The site on this DUF1934 domain-containing protein from Streptococcus sp. DD12 posed a mixed chemical problem. A binder had to cover aromatic and aliphatic side chains on a set of strands, satisfy exposed backbone groups, and accommodate several carboxylates and an arginine nearby.

Target sequence: MNTEIDVIEEVYQGEVVEKGATLYLRYRNQENEQVVLKGSDQEWVMSRFSRPKSIMRFSVEGLTQSFFVTHQGQLPIYIQTQSLVYEKNRSQVSMSYSLYLDAEGQEELAHYDLLVSWGNF

Starting nanobody (VHH): DVQLQESGGGSVQAGGSLTLSCTASGLTSGNHILGWYRQAPGKERELIATIASDKRTRYKDSVQGRFIITRDNTGDNTKSTVTLQMNRLKPEDTAVYYCNTADLYRMIMTWGQGTRVTVSS

Folding the sequences together gives this model.
């Protein structure tokens, strides 16, 4: 049983753009790489413009897939989104998700609870 | 580039204990999952334990309750030490044990060179 879990908080200067039902959040991370987080009611996608570019898709409709780069090539990773709550009128989205090394969900790498908020602070 | 150095492997009788250590350096972000994999002769490498930057842990069922993973970070998160305390060792724990990092921002995963653990009956 874990007795302590640290909370990681990051704050960035960024832009908020709405196109139709889709919200776009754009910022640069600590490595000065552009990050785009976009989504709507049922799905959010985080794109990091790193080398290589990475994409994580969060959907409550089912598992999604991304990849790690390794010395021996690409290693698939599977994202199970347990909850995704988009509250447009509160300028926030929250999601709970797990990362698995296998599509059957037997080898869990990590679990995260993520809250994203935006606004003028 | 991430550099990983394992230590602490060796031979032990069944029922004994060993502590593996790994120094990870060259970390480029503060959000790395550290872990241990093992590979027994003739088998695929398997994930056995992970610890996230928030110190949340995960264990494979076969080692749950016997193995304890911990991490100790430097103040800037570019270096970490990860430790695997292995108790009540069994002959089936005989394997090469690999330290591992997973960078979730860049989607890059790296293993160390490995350290051999032999458990005799």
């Amino acid at each position: 049983m874990n007795t302590e879990i640290d909370v990681i908080e990051e704050v960035y200067q960024g832009e908020v753009v709405e196109k139709g039902a889709t919200l776009y959040l754009r910022y640069r991370n600590q490595e000065n790489e552009q990050v785009v987080l976009k989504g709507s009611d049922q799905e959010w996608v985080m794109s990091r413009f790193s080398r290589p570019k990475s994409i994580m898709r969060f959907s409550v409709e089912g598992l999604t897939q991304s990849f790690f780069v390794t010395h021996q090539g690409q290693l698939p990773i599977y994202i199970q989104t347990q909850s995704l709550v988009y509250e447009k009128n509160r300028s926030q989205v929250s999601m709970s998700y797990s990362l698995y090394l296998d599509a059957e969900g037997q080898e869990e790498l990590a679990h995260y609870d993520l809250l994203v908020s935006w606004g003028n602070f | 580039d991430v550099q990983l150095q394992e230590s602490g492997g060796g031979s032990v009788q069944a029922g004994g204990s060993l502590t593996l250590s790994c120094t990870a350096s060259g970390l480029t972000s503060g959000n790395h999952i550290l872990g241990w994999y093992r590979q027994a002769p003739g088998k695929e490498r398997e994930l056995i334990a992970t610890i996230a930057s928030d110190k949340r842990t995960r264990y494979k069922d076969s080692v749950q309750g016997r193995f304890i993973i911990t991490r100790d970070n430097t103040g800037d998160n570019t270096k970490s030490t990860v430790t695997l305390q292995m108790n009540r060792l069994k002959p089936e724990d005989t394997a090469v044990y690999y330290c591992n990092t997973a960078d979730l921002y860049r989607m890059i995963m790296t293993w160390g060179q490995g350290t051999r653990v032999t458990v005799s009956s």

Nothing here was measured; both the structures and the binding effects were computational predictions. Numbering runs sequentially along each chain and follows no antibody scheme. Every substitution was in the binder, and each step was compared with the reference, meaning the best design up to that point.

At the start, binder CDR3 residues A102, L104, M107 and M109 surrounded target F68, with both methionines pairing backbone to backbone with target V69. CDR2 arginines R56 and R58 formed salt bridges with target D113 and E108, respectively, while framework Y37 and L47 covered target L101.

Against the reference, I33R/R56L/R58N/Y105L was predicted to lose heavily on binding. Binder L56 and N58 gave up both CDR2 salt bridges, and L105 in CDR3 kept none of the tyrosine's contacts with target E10, R48 and S54. In CDR1, R33 traded packing against target L109 and A110 for a hydrogen bond to the L109 backbone. Losing so many polar contacts together probably explained the drop.

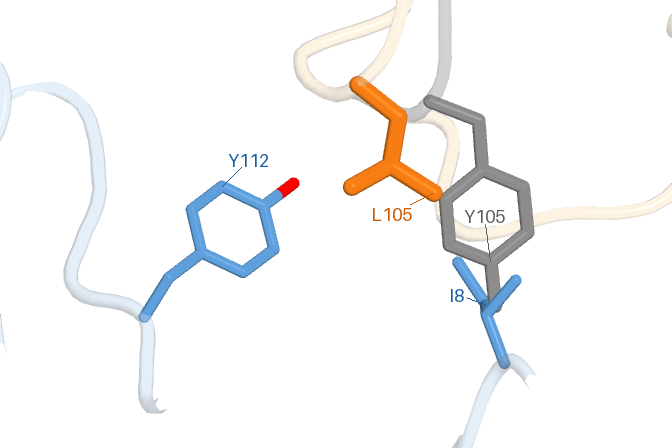
Y105L near target I8 and Y112, with the old binder laid onto the new pose, the old side chain gray, the new one orange and target residues blue. In every panel, a dashed line is a polar contact in that particular model; the description keeps to bonds found in a majority of the models.

Predicted affinity fell sharply with N31L/Y105Q/R106Y/M109G. The variant could not be placed reliably on the target, so its contacts were unknown. Previously, binder R106 had paired with target E31 and E33, and binder M109 had covered target F68 and L75. Glycine plausibly removed that cover and loosened the backbone pairing, though the substitutions at 31 and 105 may also have contributed.

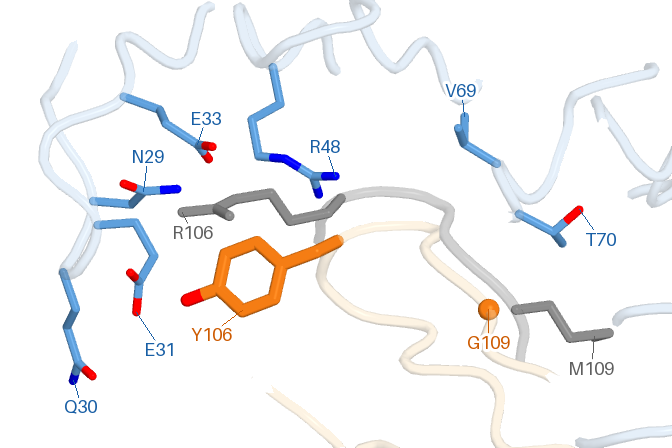
R106Y and M109G with target E31, E33, R48, V69 and T70.

What I33Y/R56Y/A102R/Y105F did to modelled binding was reduce it greatly. Again, no trustworthy binding geometry emerged. Arginine may have been too large and polar for the spot where binder A102 met target F68. In addition, binder Y56 lacked the charge that had complemented target D113, and binder F105 had no hydroxyl to offer target E10.

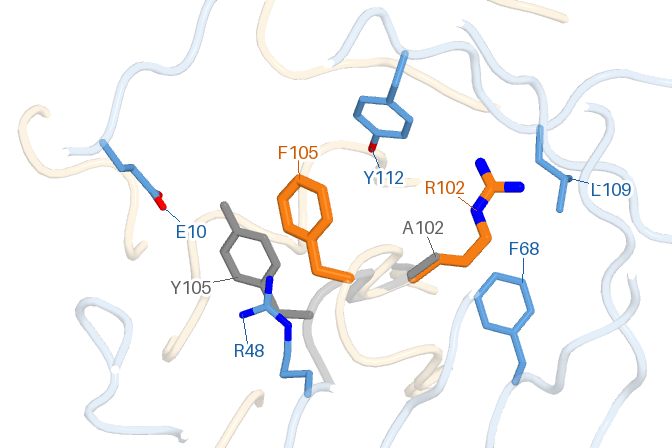
Y105F and A102R with target E10, R48, F68, L109 and Y112.

T28K/R106Q came out roughly neutral for computed affinity. Binder position 28, in CDR1, only grazed target E31 before and after. Binder Q106 lost the salt bridges to target E31 and E33, suggesting that they contributed little overall, as is common when water competes for charged groups. The starting design remained the reference.

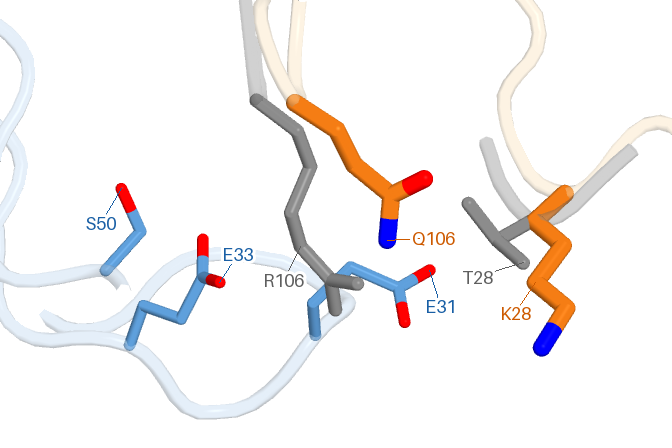
R106Q and T28K with target E31, E33 and S50.

In the Y105D/M107L variant, the binder's predicted hold on the target was stronger. Binder D105 gave up the tyrosine's hydrogen bond to target E10 but gained a salt bridge and a backbone hydrogen bond with target R48. Binder L107 left target F67 while preserving the contacts with S54, F68 and V69. Charge complementarity and a less flexible hydrophobic side chain could each have helped, and both substitutions were carried forward.

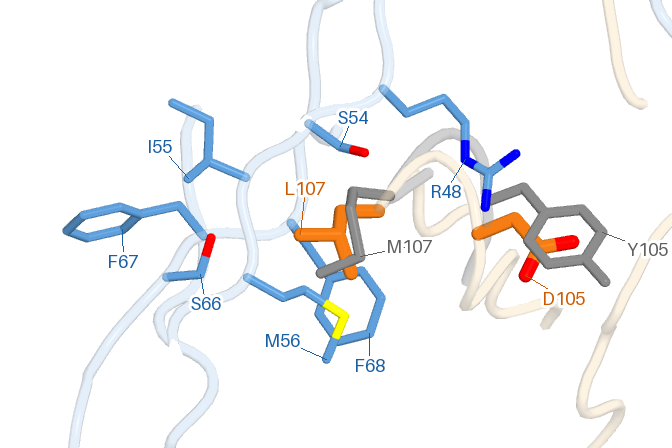
M107L and Y105D with target R48, S54, F67 and F68.

Against this new reference, D54E/A102G/D105I/L107F likely lost on binding by a wide margin. Binder I105 kept its backbone hydrogen bonds but could not form a salt bridge with target R48. Binder G102 and E54 (CDR2) lost touch with target F68 and D6, respectively. Binder F107 reached target M56, S66 and I77, but the added packing apparently did not compensate.

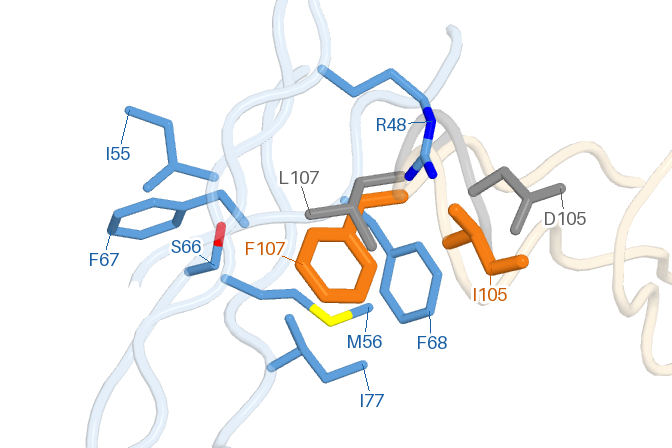
L107F and D105I with target R48, M56, S66, F68 and I77.

With S29M/I33M/D105T/I108Q, predicted affinity diminished. Binder T105 lost the contacts with target R48, a plausible cause, while binder M29 kept only the backbone hydrogen bond to target E31. Binder M33 still rested against target L109, and binder Q108 exchanged packing on target P52 for a hydrogen bond to the target R51 backbone.

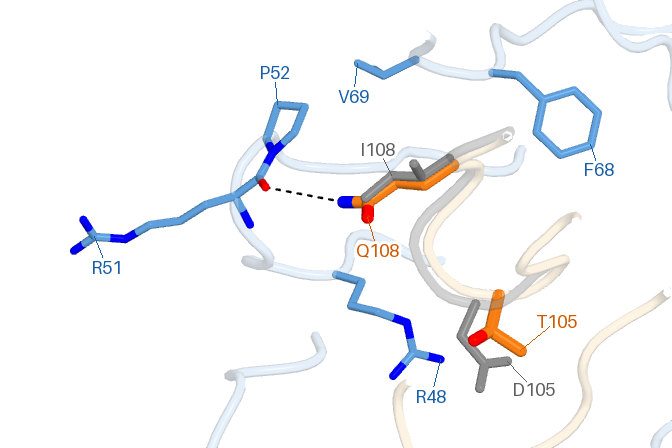
I108Q and D105T with target R48, R51 and P52.

S29G/D54T/R106G/L107M did essentially nothing to modelled binding and was not kept. Binder G106 lost the salt bridge to target E33, again suggesting that the arginine was dispensable. Binder G29 and M107 retained their backbone bonds to target E31 and V69. Binder T54 paired with the backbone of target D6 and touched target I8, perhaps offsetting small losses.

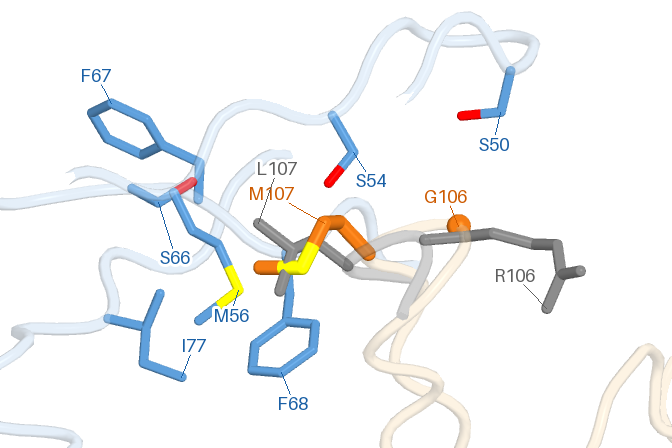
L107M and R106G with target S50, S54, F67 and F68.

R56K/A102L/L107F/I108V was computed to be strongly affinity-reducing. Binder K56 lost the contact with target N2 that the arginine made in this reference, and binder V108 stayed against target P52. Binder L102 added target L109, while F107 again spread onto target M56, S66 and I77. Framework contacts with target L101 and L75 disappeared, so the added bulk may have shifted how the binder sat.

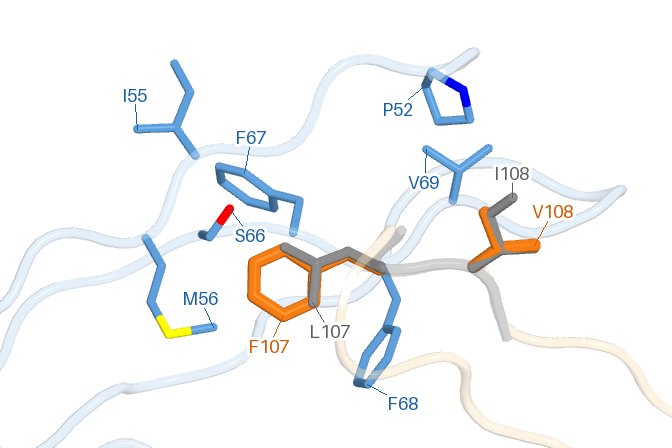
L107F and I108V with target P52, M56, S66 and F68.

With D54N/R56E/R106Q/L107W, the binder's expected grip was weaker. Binder W107 reached target M56 and I77, and binder N54 and E56 touched target I5, but Q106 lost the salt bridge to target E33. CDR1 also lost its hydrogen bonds to target E31 and Y112, and binder D105 ended up near target E31. That repulsion, or the new carboxylate at 56 on an acid-rich surface, may have outweighed the extra packing.

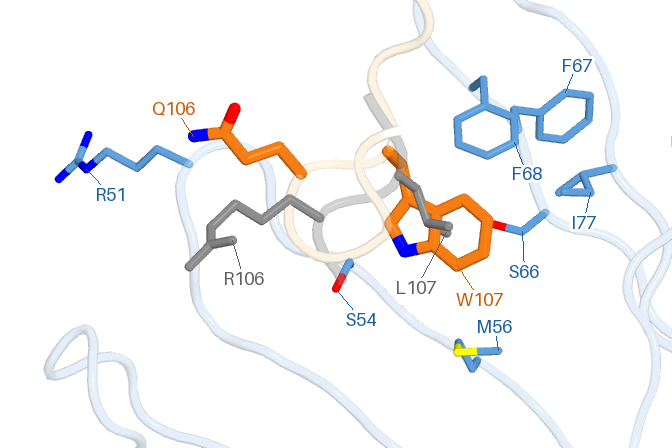
L107W and R106Q with target R51, S54, M56, F68 and I77.

Against the reference, T28S/S29Y/H32N/A52S likely tied on binding and was set aside. Binder Y29 kept the backbone bond to target E31 and replaced serine's other hydrogen bond with packing against target Q30 and E31. Binder positions 28, 32 and 52 made little or no contact in either version, consistent with the tie.

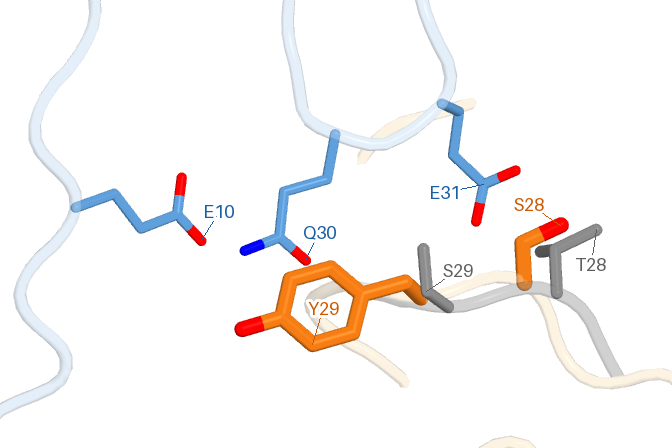
S29Y and T28S with target E10, Q30 and E31.

With I33V/A52T/D54G/R106H, predicted affinity improved, and all four substitutions entered the reference. Binder T52 in CDR2 reached target Y112, which alanine had not, and binder V33 stayed against target L109. Binder G54 paired with the target D6 backbone, while H106 replaced the salt bridge to target E33 with a hydrogen bond. Binder T50 and L47 also gained hydrogen bonds to target L109 and E107. Together these suggested a closer fit along the target, though no single substitution could be credited.

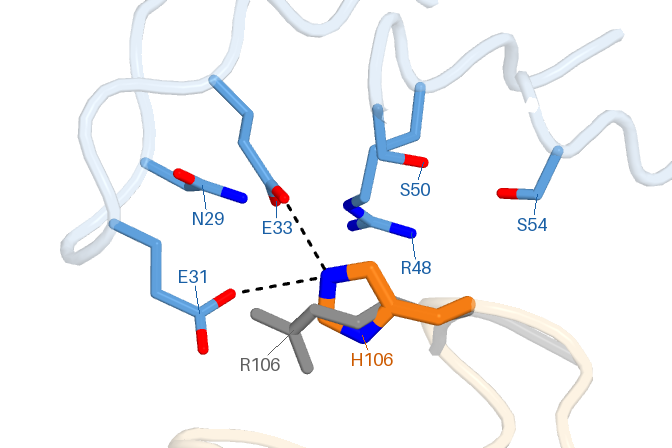
R106H with target E31, E33, R48 and S50.

What V33P/T50L did to modelled binding was cut it severely. Binder L50 still touched target L109 but had no hydroxyl to bond with its backbone, and binder P33 lost contact with that leucine altogether. Neighbouring contacts with target E107, H111 and Y112 also vanished. Either the larger leucine or proline's constrained backbone could have unseated this region.

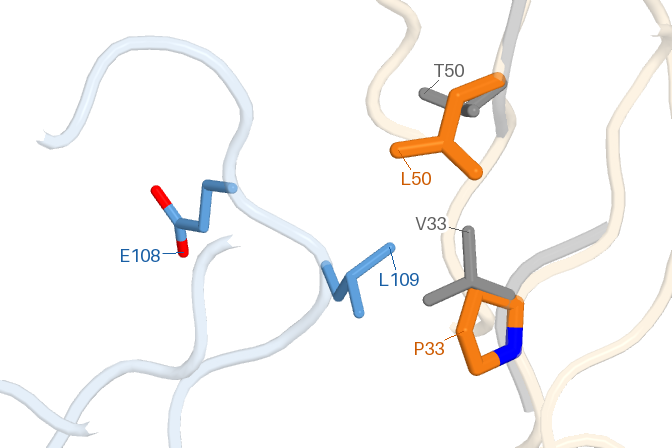
T50L and V33P near target E108 and L109, with the old binder laid onto the new pose.

T52S/G54S/L107M/I108V was predicted to lower affinity. The binder serines kept the contacts with target Y112 and D6, M107 added target F67, and V108 remained peripheral. Binder L47 lost its backbone hydrogen bond to target E107, but otherwise the contacts offered little explanation.

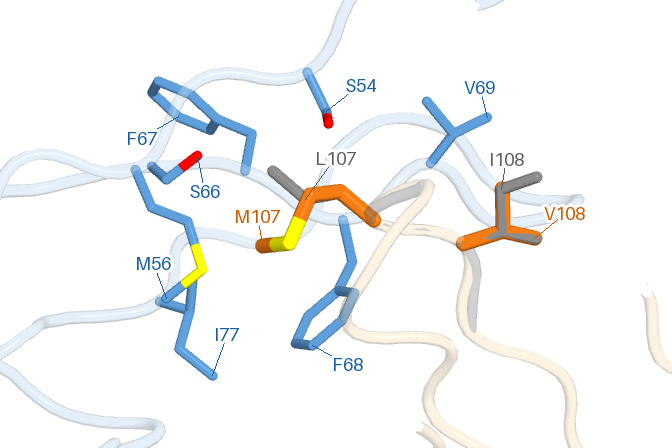
L107M and I108V with target S54, F67, F68 and V69.

In the G54S/K55L variant, the binder's computed hold was about unchanged, so the reference stood. Binder S54 lost the backbone pairing with target D6, and L55 gave up lysine's glancing contacts with target E4, I5 and D6. This end of CDR2 therefore seemed to contribute little.

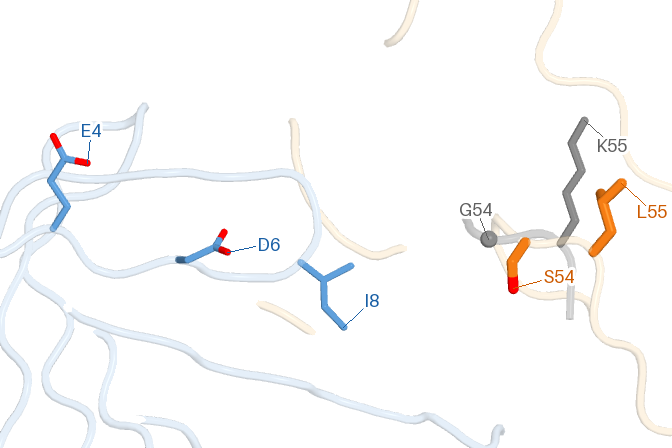
G54S and K55L with target E4, D6 and I8.

Against the reference, K55A/L107M likely lost on binding. Binder A55 only brushed target N2 and E4, while binder M107 kept leucine's contacts and added target F67, so the contacts did not explain the decline. Since the lysine had been replaceable in the previous step, methionine's flexibility was a reasonable suspect, although L107M had also appeared in a tie, where other substitutions may have masked it.

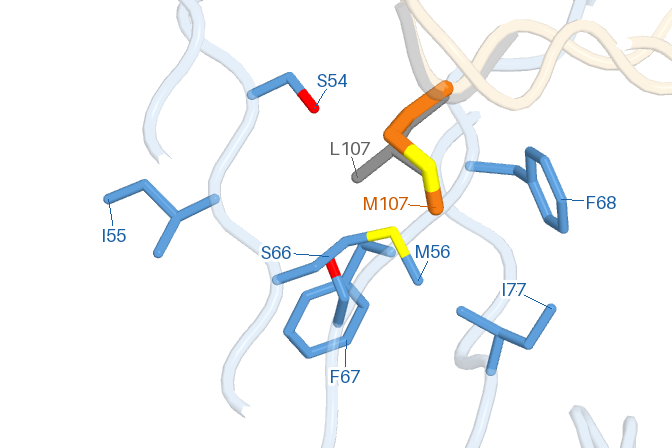
L107M with target S54, M56, F67, F68 and I77.

The best design overall was I33V/A52T/D54G/Y105D/R106H/M107L, which had a confidently modelled interface and was predicted to bind far better than the start.

Final sequence: DVQLQESGGGSVQAGGSLTLSCTASGLTSGNHVLGWYRQAPGKERELIATITSGKRTRYKDSVQGRFIITRDNTGDNTKSTVTLQMNRLKPEDTAVYYCNTADLDHLIMTWGQGTRVTVSS

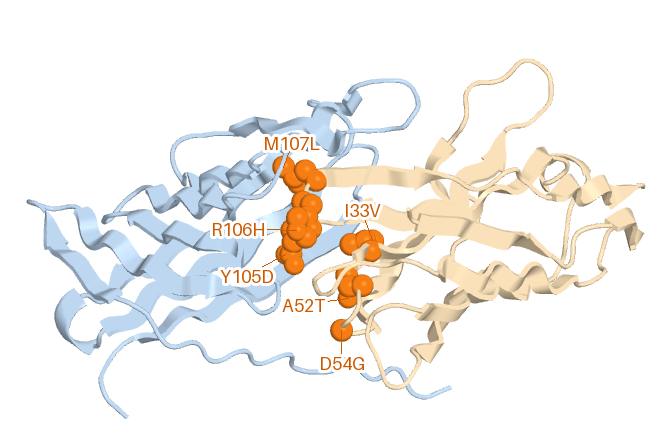
The whole final complex, with the target pale blue, the binder pale orange and side chains that differ from the start as orange spheres.

The predictions favored a compact hydrophobic CDR3 cluster of A102, L104, L107 and M109 around target F68, with backbone pairing to target V69 and an aspartate at binder 105 facing target R48. They also favored modest, branched binder side chains nearby: V33 against target L109, T50 bonded to its backbone, and T52 against target Y112. Binder R56 and R58 supplied positive charge for target D113 and E108, whereas binder positions 28, 29, 54, 55 and 106 appeared more tolerant.

The predictions disfavored variants that replaced binder A102 or R56, removed the charge at 105, put an aromatic ring at 107, or combined proline at 33 with leucine at 50. Those substitutions always came with others, so the individual preferences remained inferences. Across the steps, a close fit with matched charges and satisfied backbone groups seemed to matter more than extra hydrophobic bulk.